# Designing a minibinder for the molybdopterin synthase sulfur carrier subunit

Target, the bacterial molybdopterin synthase sulfur carrier subunit: MAVTVYIPTPFRRATGNRDRVTVAADDVGSLLDTLEQSYATLRGLVRNEHGEVHHHVNIFVNSEGIDALQGLKTPLQDGDEVTIIPALAGGGP

Starting minibinder: LTVWVSQEDKGEGPEGFSDADVEEAVKNMSEDVKKVVYKVVDIYKKLGKNIDYPKKIYNIGKYTAEVELEKIRPGPKVPATYVLTINIDPQ

The predicted pose of the binder on its target:
């Protein structure tokens, strides 16, 4: 499934200043796996070392947060838009 | 070095950024970096909700801070989120 991912400003140094990236993935977990393989400096920014989304990061599929859906197992369709939003505050290199 | 602060918009705009969240985010950073972050957050909180969203560059001590405020709305029924991003580099 071809999905567009919006990259928020704090994470854009990790994606070469791209605000949107197209990813082929069937669910949110495999989407994040593919992003992290393509952009190694995203590792640790969205998910912790156990593969869980940080609680200070919210992920939406279209207009629904994944916590109200199926979390990392939320299925994706062609043309879906995934939005990554940092909550709270954070920082790193 | 990148630092951000984020707040769901409840009508107060950047004035609503949490000082406690900022302090937690920078707790392990140098005192010189903390001062840059605190100064930028204070500037944006005082500007209030009528600010334009331009990228700005500040020179604070021996650092440049490239700062951007964005408002992200994933959908019409989801509250917007303000995200202030501070990219800190040596001058």
């Amino acid at each position: 499934m071809a999905v567009t991912v919006y990259i928020p400003t704090p994470f854009r140094r990790a994606t070469g200043n791209r605000d949107r990236v197209t990813v082929a993935a069937d669910d949110v977990g495999s989407l994040l796996d593919t992003l992290e393989q393509s952009y190694a400096t995203l590792r640790g920014l969205v998910r912790n070392e156990h593969g869980e989304v940080h609680h200070h990061v919210n992920i939406f599929v279209n207009s629904e947060g994944i916590d109200a859906l199926q979390g990392l197992k939320t299925p994706l369709q062609d043309g879906d838009e995934v939005t990554i939003i940092p909550a709270l505050a954070g920082g790193g290199p | 070095l990148t630092v951000w602060v984020s707040q769901e918009d409840k009508g107060e705009g950047p004035e609503g950024f949490s000082d406690a969240d900022v302090e937690e985010a920078v707790k392990n950073m140098s005192e010189d970096v903390k001062k840059v972050v605190y100064k930028v957050v204070d500037i944006y909180k005082k500007l209030g909700k009528n600010i334009d969203y331009p990228k700005k560059i500040y020179n604070i001590g021996k650092y440049t801070a490239e700062v951007e405020l964005e408002k992200i709305r994933p959908g019409p029924k989801v509250p917007a989120t303000y995200v202030l991003t501070i990219n800190i580099d040596p001058q």

All structures and effects described here are model predictions, and none has been checked by experiment.

## The first strand and the first helix

Q: What does L1→M/W4→F/D21→I do to the starting binder, which serves as the template until a mutant improves on it?

A: The predicted effect is negative. In the binder's first strand, W4 lies against target P10, F11, P86 and A89–G91. The smaller F4 no longer reaches G91, and M1 only grazes the target's tail. I21, in the helix, still meets target L88, but binder V5, A25 and M29 all lose contacts, suggesting a looser hold on the tail.

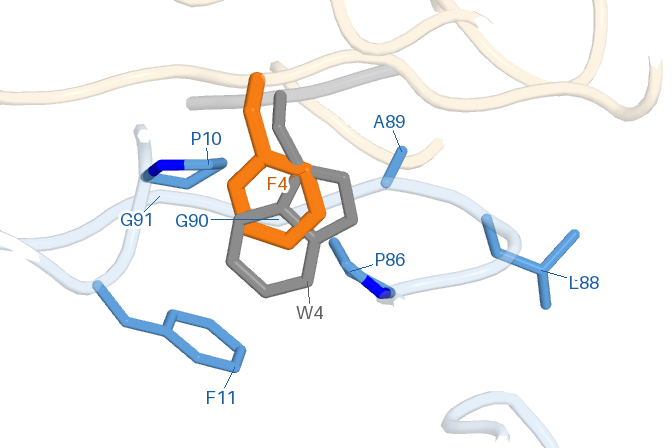
W4→F beside target P10, F11, P86 and L88–G91, with the old side chain gray, the new one orange and the target blue. In every panel, a dashed line is a polar contact in that particular model; the discussion ignores those that don't recur across predictions.

Q: How does V5→I/S6→E, in the same strand, fare?

A: It has a strongly negative predicted effect. I5 barely reaches target A89, which V5 rested against. E6 keeps the backbone pairing with target L88 but lacks serine's hydrogen bond to the target P86 backbone. A long, charged side chain may fit poorly in this nonpolar stretch.

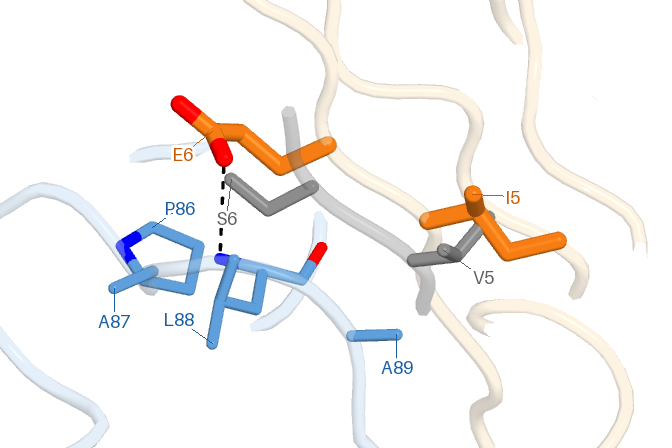
S6→E and V5→I beside target P86–A89.

Q: What happens with A25→M/M29→S/E70→H?

A: The prediction is negative. M25 only brushes target A89 and G90, and S29 lets go of target G91. In the third strand, E70 hydrogen-bonds to target Y6 and T9 and forms a salt bridge with R12, whereas H70 merely leans on T9. Losing that network is a plausible cost, though all three positions give something up.

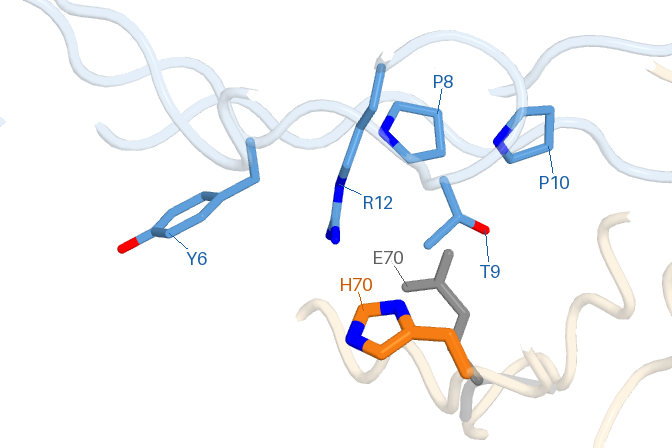
E70→H beside target Y6, T9 and R12.

Q: Does D21→L/E66→W help?

A: No, its predicted effect is negative. L21 touches target L88 just as aspartate does. W66 finds no lasting partner, and it removes an acid near target R13, which may weaken electrostatic attraction.

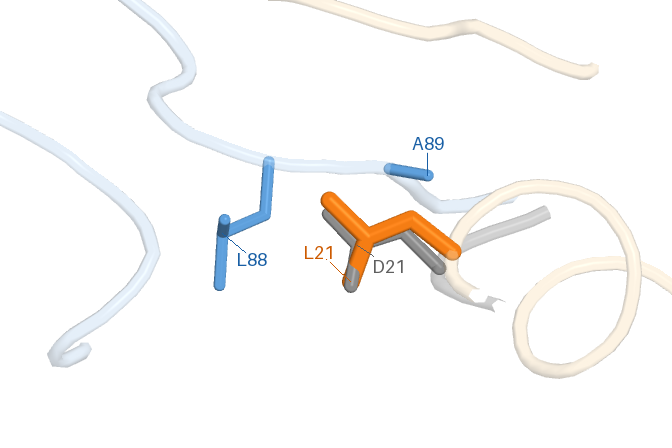
D21→L beside target L88 and A89.

Q: What comes of the strand substitutions T2→I/V5→A/V83→L?

A: Together they have a negative predicted effect. I2 keeps its hold on target P10 and adds R13, and L83 still covers target P10 and P86. However, the shorter A5 hardly reaches target A89, binder L1 leaves target G92, and binder N87 leaves target R13.

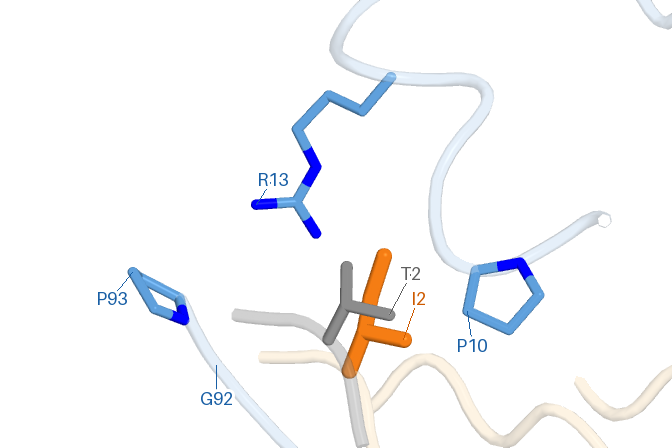
T2→I beside target P10, R13, G92 and P93.

Q: How does T2→S/D21→L compare with the template?

A: The effect is predicted to be negative. S2 retains the backbone hydrogen bond to target G92 but, lacking threonine's methyl group, no longer rests on target P10. L21 stays on target L88, while binder L1, V5 and S6 each lose a packing contact along the tail.

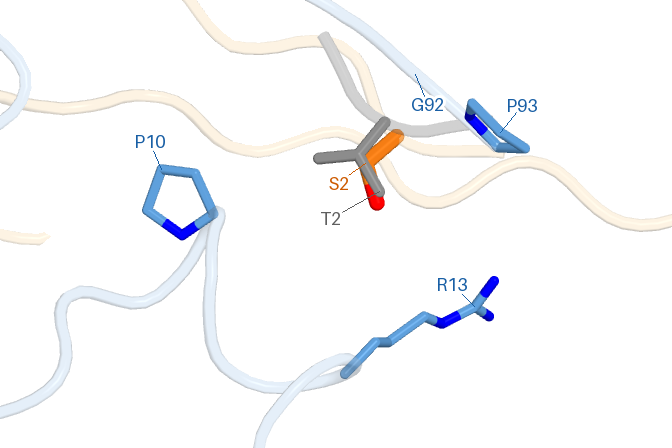
T2→S beside target P10, R13, G92 and P93.

Q: What about A25→V/V78→A/D89→S?

A: This mutant's predicted effect is negative. V25 meets the same target residues as alanine, A89 and G90. The shortened loop residue A78 loses target F60, and S89 cannot make aspartate's salt bridge with target R13. Either loss could matter.

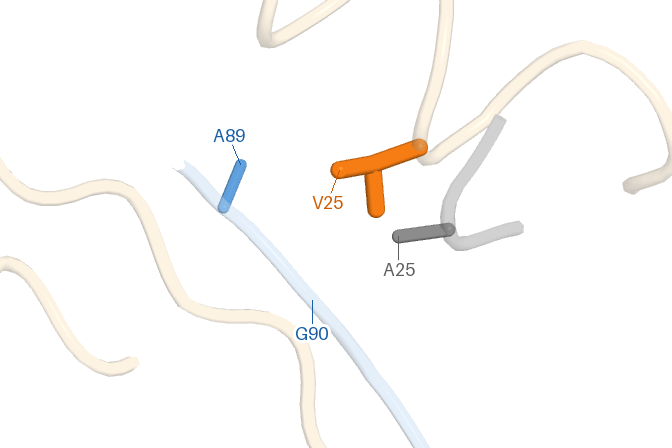
A25→V beside target A89 and G90.

Q: What does S6→A/E68→M do?

A: The predicted effect is positive, and this mutant becomes the template. A6 gives up the hydrogen bond to target P86 but keeps its contact with A87 and its backbone pairing with L88. M68 lies against target T9, as glutamate did. No new contact explains the gain, though nonpolar side chains may be easier to bury here.

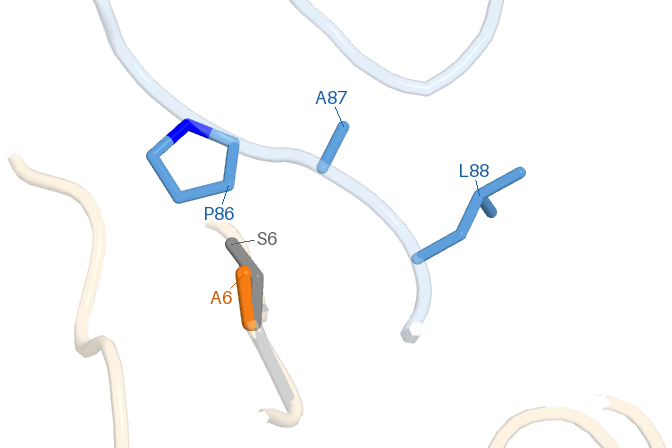
S6→A beside target P86, A87 and L88.

## The loop around position 74 and the start of the chain

Q: How does the loop mutant G75→S/P76→T fare?

A: Its effect is negative in the prediction. S75 settles against target S63 and T76 drifts away from it, while binder P74 gains target T83 but loses its backbone hydrogen bond to S63. Glycine and proline have unusual backbone preferences, so replacing both may reshape the loop.

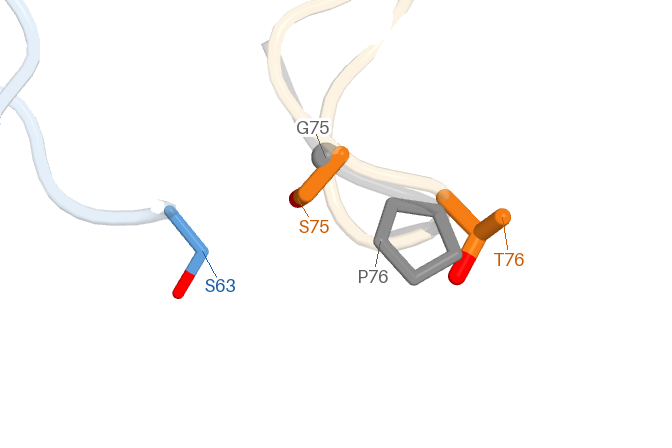
G75→S and P76→T beside target S63.

Q: What follows from T2→I/D21→Q?

A: A large negative effect is predicted. Neither new residue holds the target, so the pairing with target G92 and the contact with L88 disappear. Binder W4 leaves target P10 and P86, which V3 and V5 pick up, suggesting that the strand has slipped. I2 kept its pairing in an earlier mutant, so isoleucine does not always cause this.

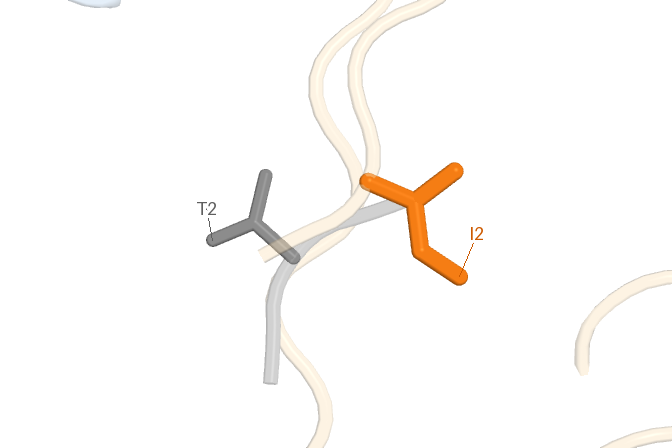
T2→I, with the old binder laid onto the new pose and no target residue near enough to draw.

Q: What is the result of E70→K/P74→W?

A: The predicted effect is strongly negative, and the binder cannot be placed reliably. Lysine would bring a positive charge toward target R12. Tryptophan may be too bulky for the spot where P74 nestles against target F60 and I85.

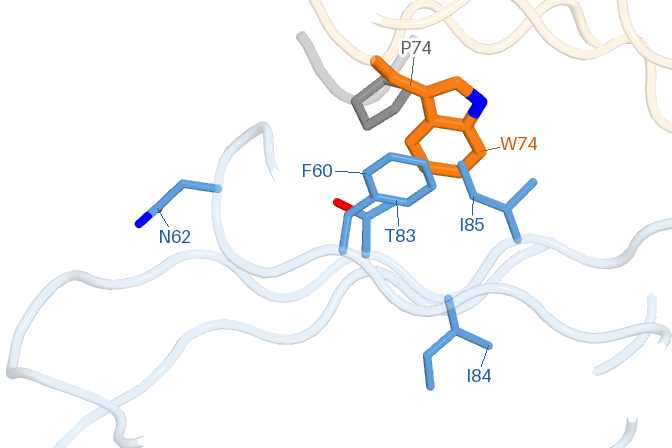
P74→W near target F60, T83 and I85, with the mutant laid onto the template's pose.

Q: What does L1→M/T2→N do at the start of the chain?

A: It has a positive predicted effect, and both substitutions enter the template. M1 rests on target P93 instead of G92. N2 keeps the pairing with target G92 and trades packing on P10 for a hydrogen bond to its backbone. Farther off, binder E66 gains a salt bridge with target R13, and P74 and V78 gain contacts with target T83 and S63, respectively.

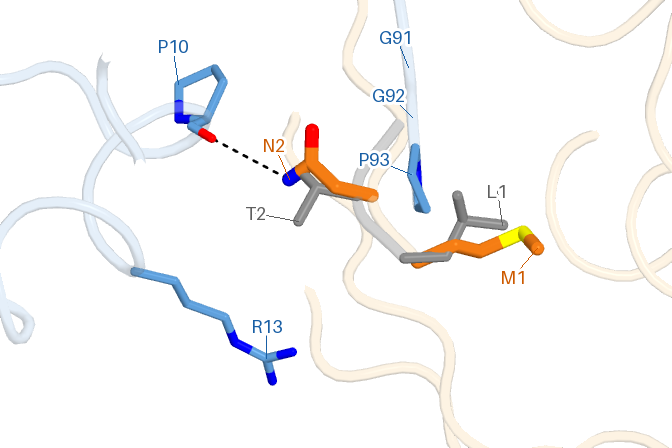
T2→N and L1→M beside target P10, R13, G92 and P93.

Q: How does N2→T/D21→F/M29→F compare?

A: The predicted effect is neutral, so the template stays. T2 returns to packing on target P10, and the phenylalanines meet the same partners as their predecessors, target L88 and G91. Binder T85 loses a hydrogen bond to target T9.

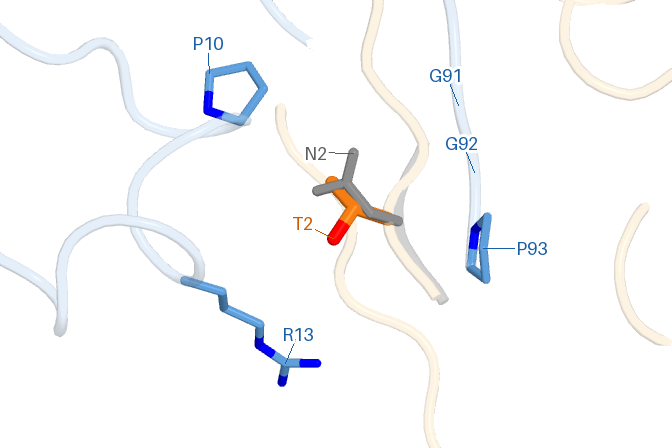
N2→T beside target P10, R13 and G91–P93.

Q: What happens with V5→L/D21→E/P74→A?

A: The prediction is strongly negative. L5 stays on target A89, but E21 only skims target L88, and binder A6 loses its backbone pairing with that residue. A74 keeps target F60 and hydrogen-bonds to S63, yet loses T83 and I85. Both the tail and the loop sites appear disturbed.

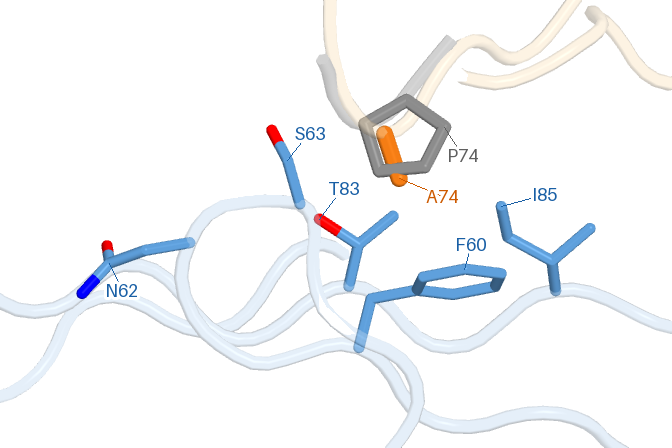
P74→A beside target F60, S63, T83 and I85.

Q: And with E66→S/P74→N?

A: Here the predicted effect is large and negative, with no dependable binding pose. Serine cannot form E66's salt bridge with target R13. Asparagine offers a polar amide to target F60 and I85, and it lacks the ring that probably stiffens the loop.

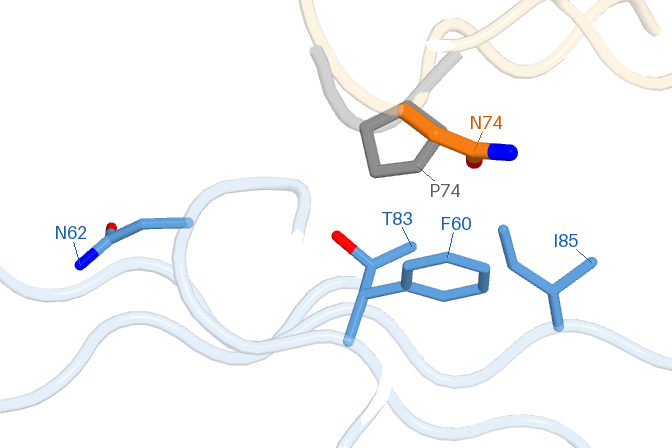
P74→N beside target F60, N62, T83 and I85.

## The contacts around target P10 and R12

Q: Does N2→T/S18→K make a difference?

A: Essentially none: the predicted effect is neutral, and the template is kept. T2 again swaps the hydrogen bond to target P10 for packing, and loop position 18 has no lasting target contact before or after. Binder E66 loses its salt bridge with target R13, so that bridge seems dispensable.

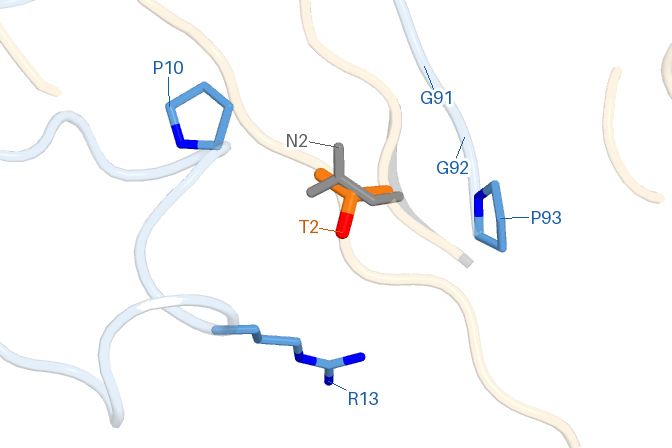
N2→T beside target P10, R13 and G91–P93.

Q: What does N2→T/D21→F/P54→A do?

A: The effect is predicted to be positive, and this mutant is the new template. T2 rests on target P10, and F21 gives target L88 a nonpolar partner. Position 54, in the second strand, makes no steady target contact. N2→T/D21→F was neutral alongside M29→F, so either A54 helps indirectly or F29 offset a gain. The contacts do not settle which.

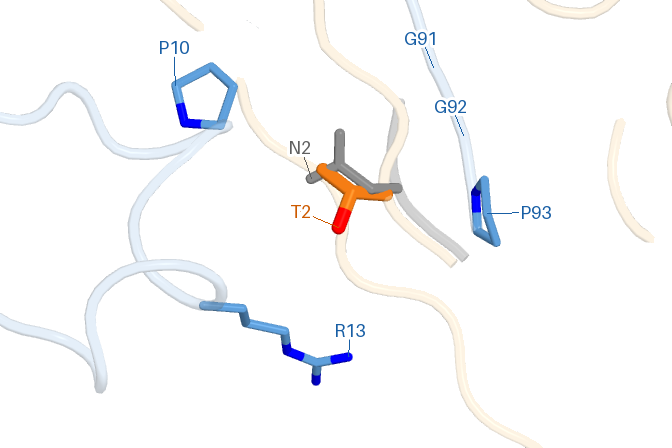
N2→T beside target P10, R13 and G91–P93.

Q: How does A25→H/E70→K fare?

A: Its predicted effect is strongly negative, and no reliable complex emerges. Histidine may crowd target A89 and G90. As in the other K70 mutant, a salt bridge with target R12 gives way to likely repulsion.

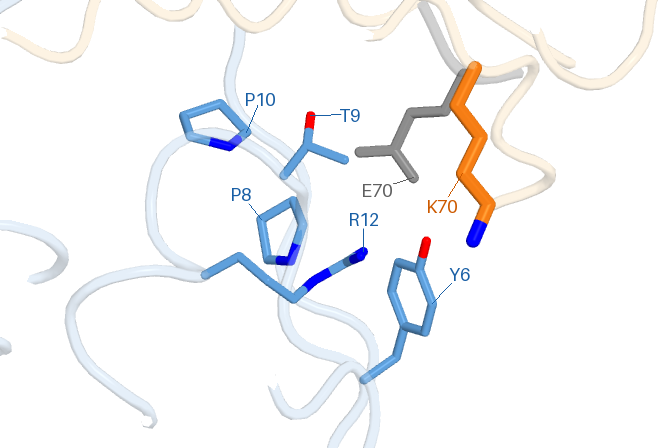
E70→K near target Y6, T9 and R12, with the mutant laid onto the template's pose.

Q: What comes of E70→D/G75→N?

A: A large negative effect is predicted. D70 keeps the salt bridge with target R12 and the hydrogen bonds to the Y6 and T9 side chains. One carbon shorter, however, it neither packs against T9 nor reaches its backbone. N75 hydrogen-bonds to target S63, while binder V78 loses that residue. The shorter acid, the loss of glycine, or both could be responsible.

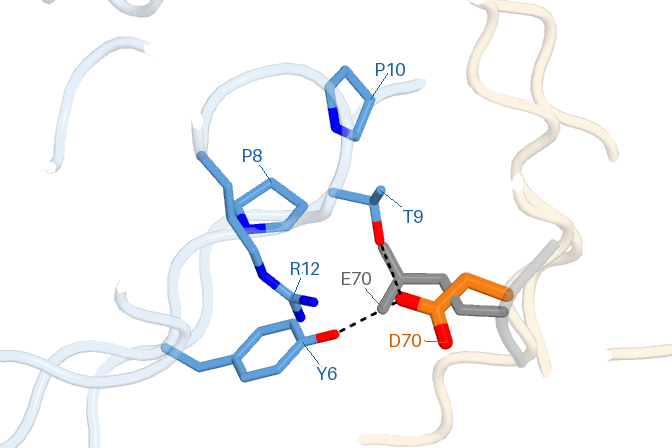
E70→D beside target Y6, T9 and R12.

## What this target wants

The best design carries L1→M/S6→A/D21→F/P54→A/E68→M, with threonine restored at position 2. It is predicted to be far better than the start, and its interface is modelled with confidence.

Final sequence: MTVWVAQEDKGEGPEGFSDAFVEEAVKNMSEDVKKVVYKVVDIYKKLGKNIDYAKKIYNIGKYTAEVMLEKIRPGPKVPATYVLTINIDPQ

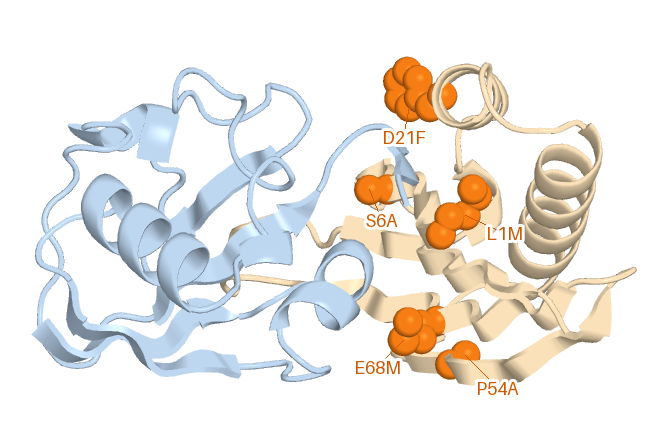
The final complex, with the target pale blue, the binder pale orange and the side chains that differ from the start as orange spheres.

The predictions favor a binder strand whose backbone, at positions 2, 4 and 6, pairs with target G92, G90 and L88. Along it they favor threonine or asparagine at 2, a broad tryptophan at 4 over target P10 and P86, valine at 5 and a small alanine at 6. Binder M1, F21, a compact A25 and M29 line the same tail with nonpolar surface.

On the target's body, they favor a full-length glutamate at 70 for target Y6, T9 and R12, with M68 nearby and D89 facing target R13. Binder I72, P74, V78, T81 and V83 cover target F60, I85 and P86. Every mutant that replaced E70, P74 or G75 did worse, although each carried another substitution too.

The predictions argue against a positive charge near target R12, bulk at binder positions 6 and 25, long polar side chains at 21, and substitutions that reshape the loop at 74–76.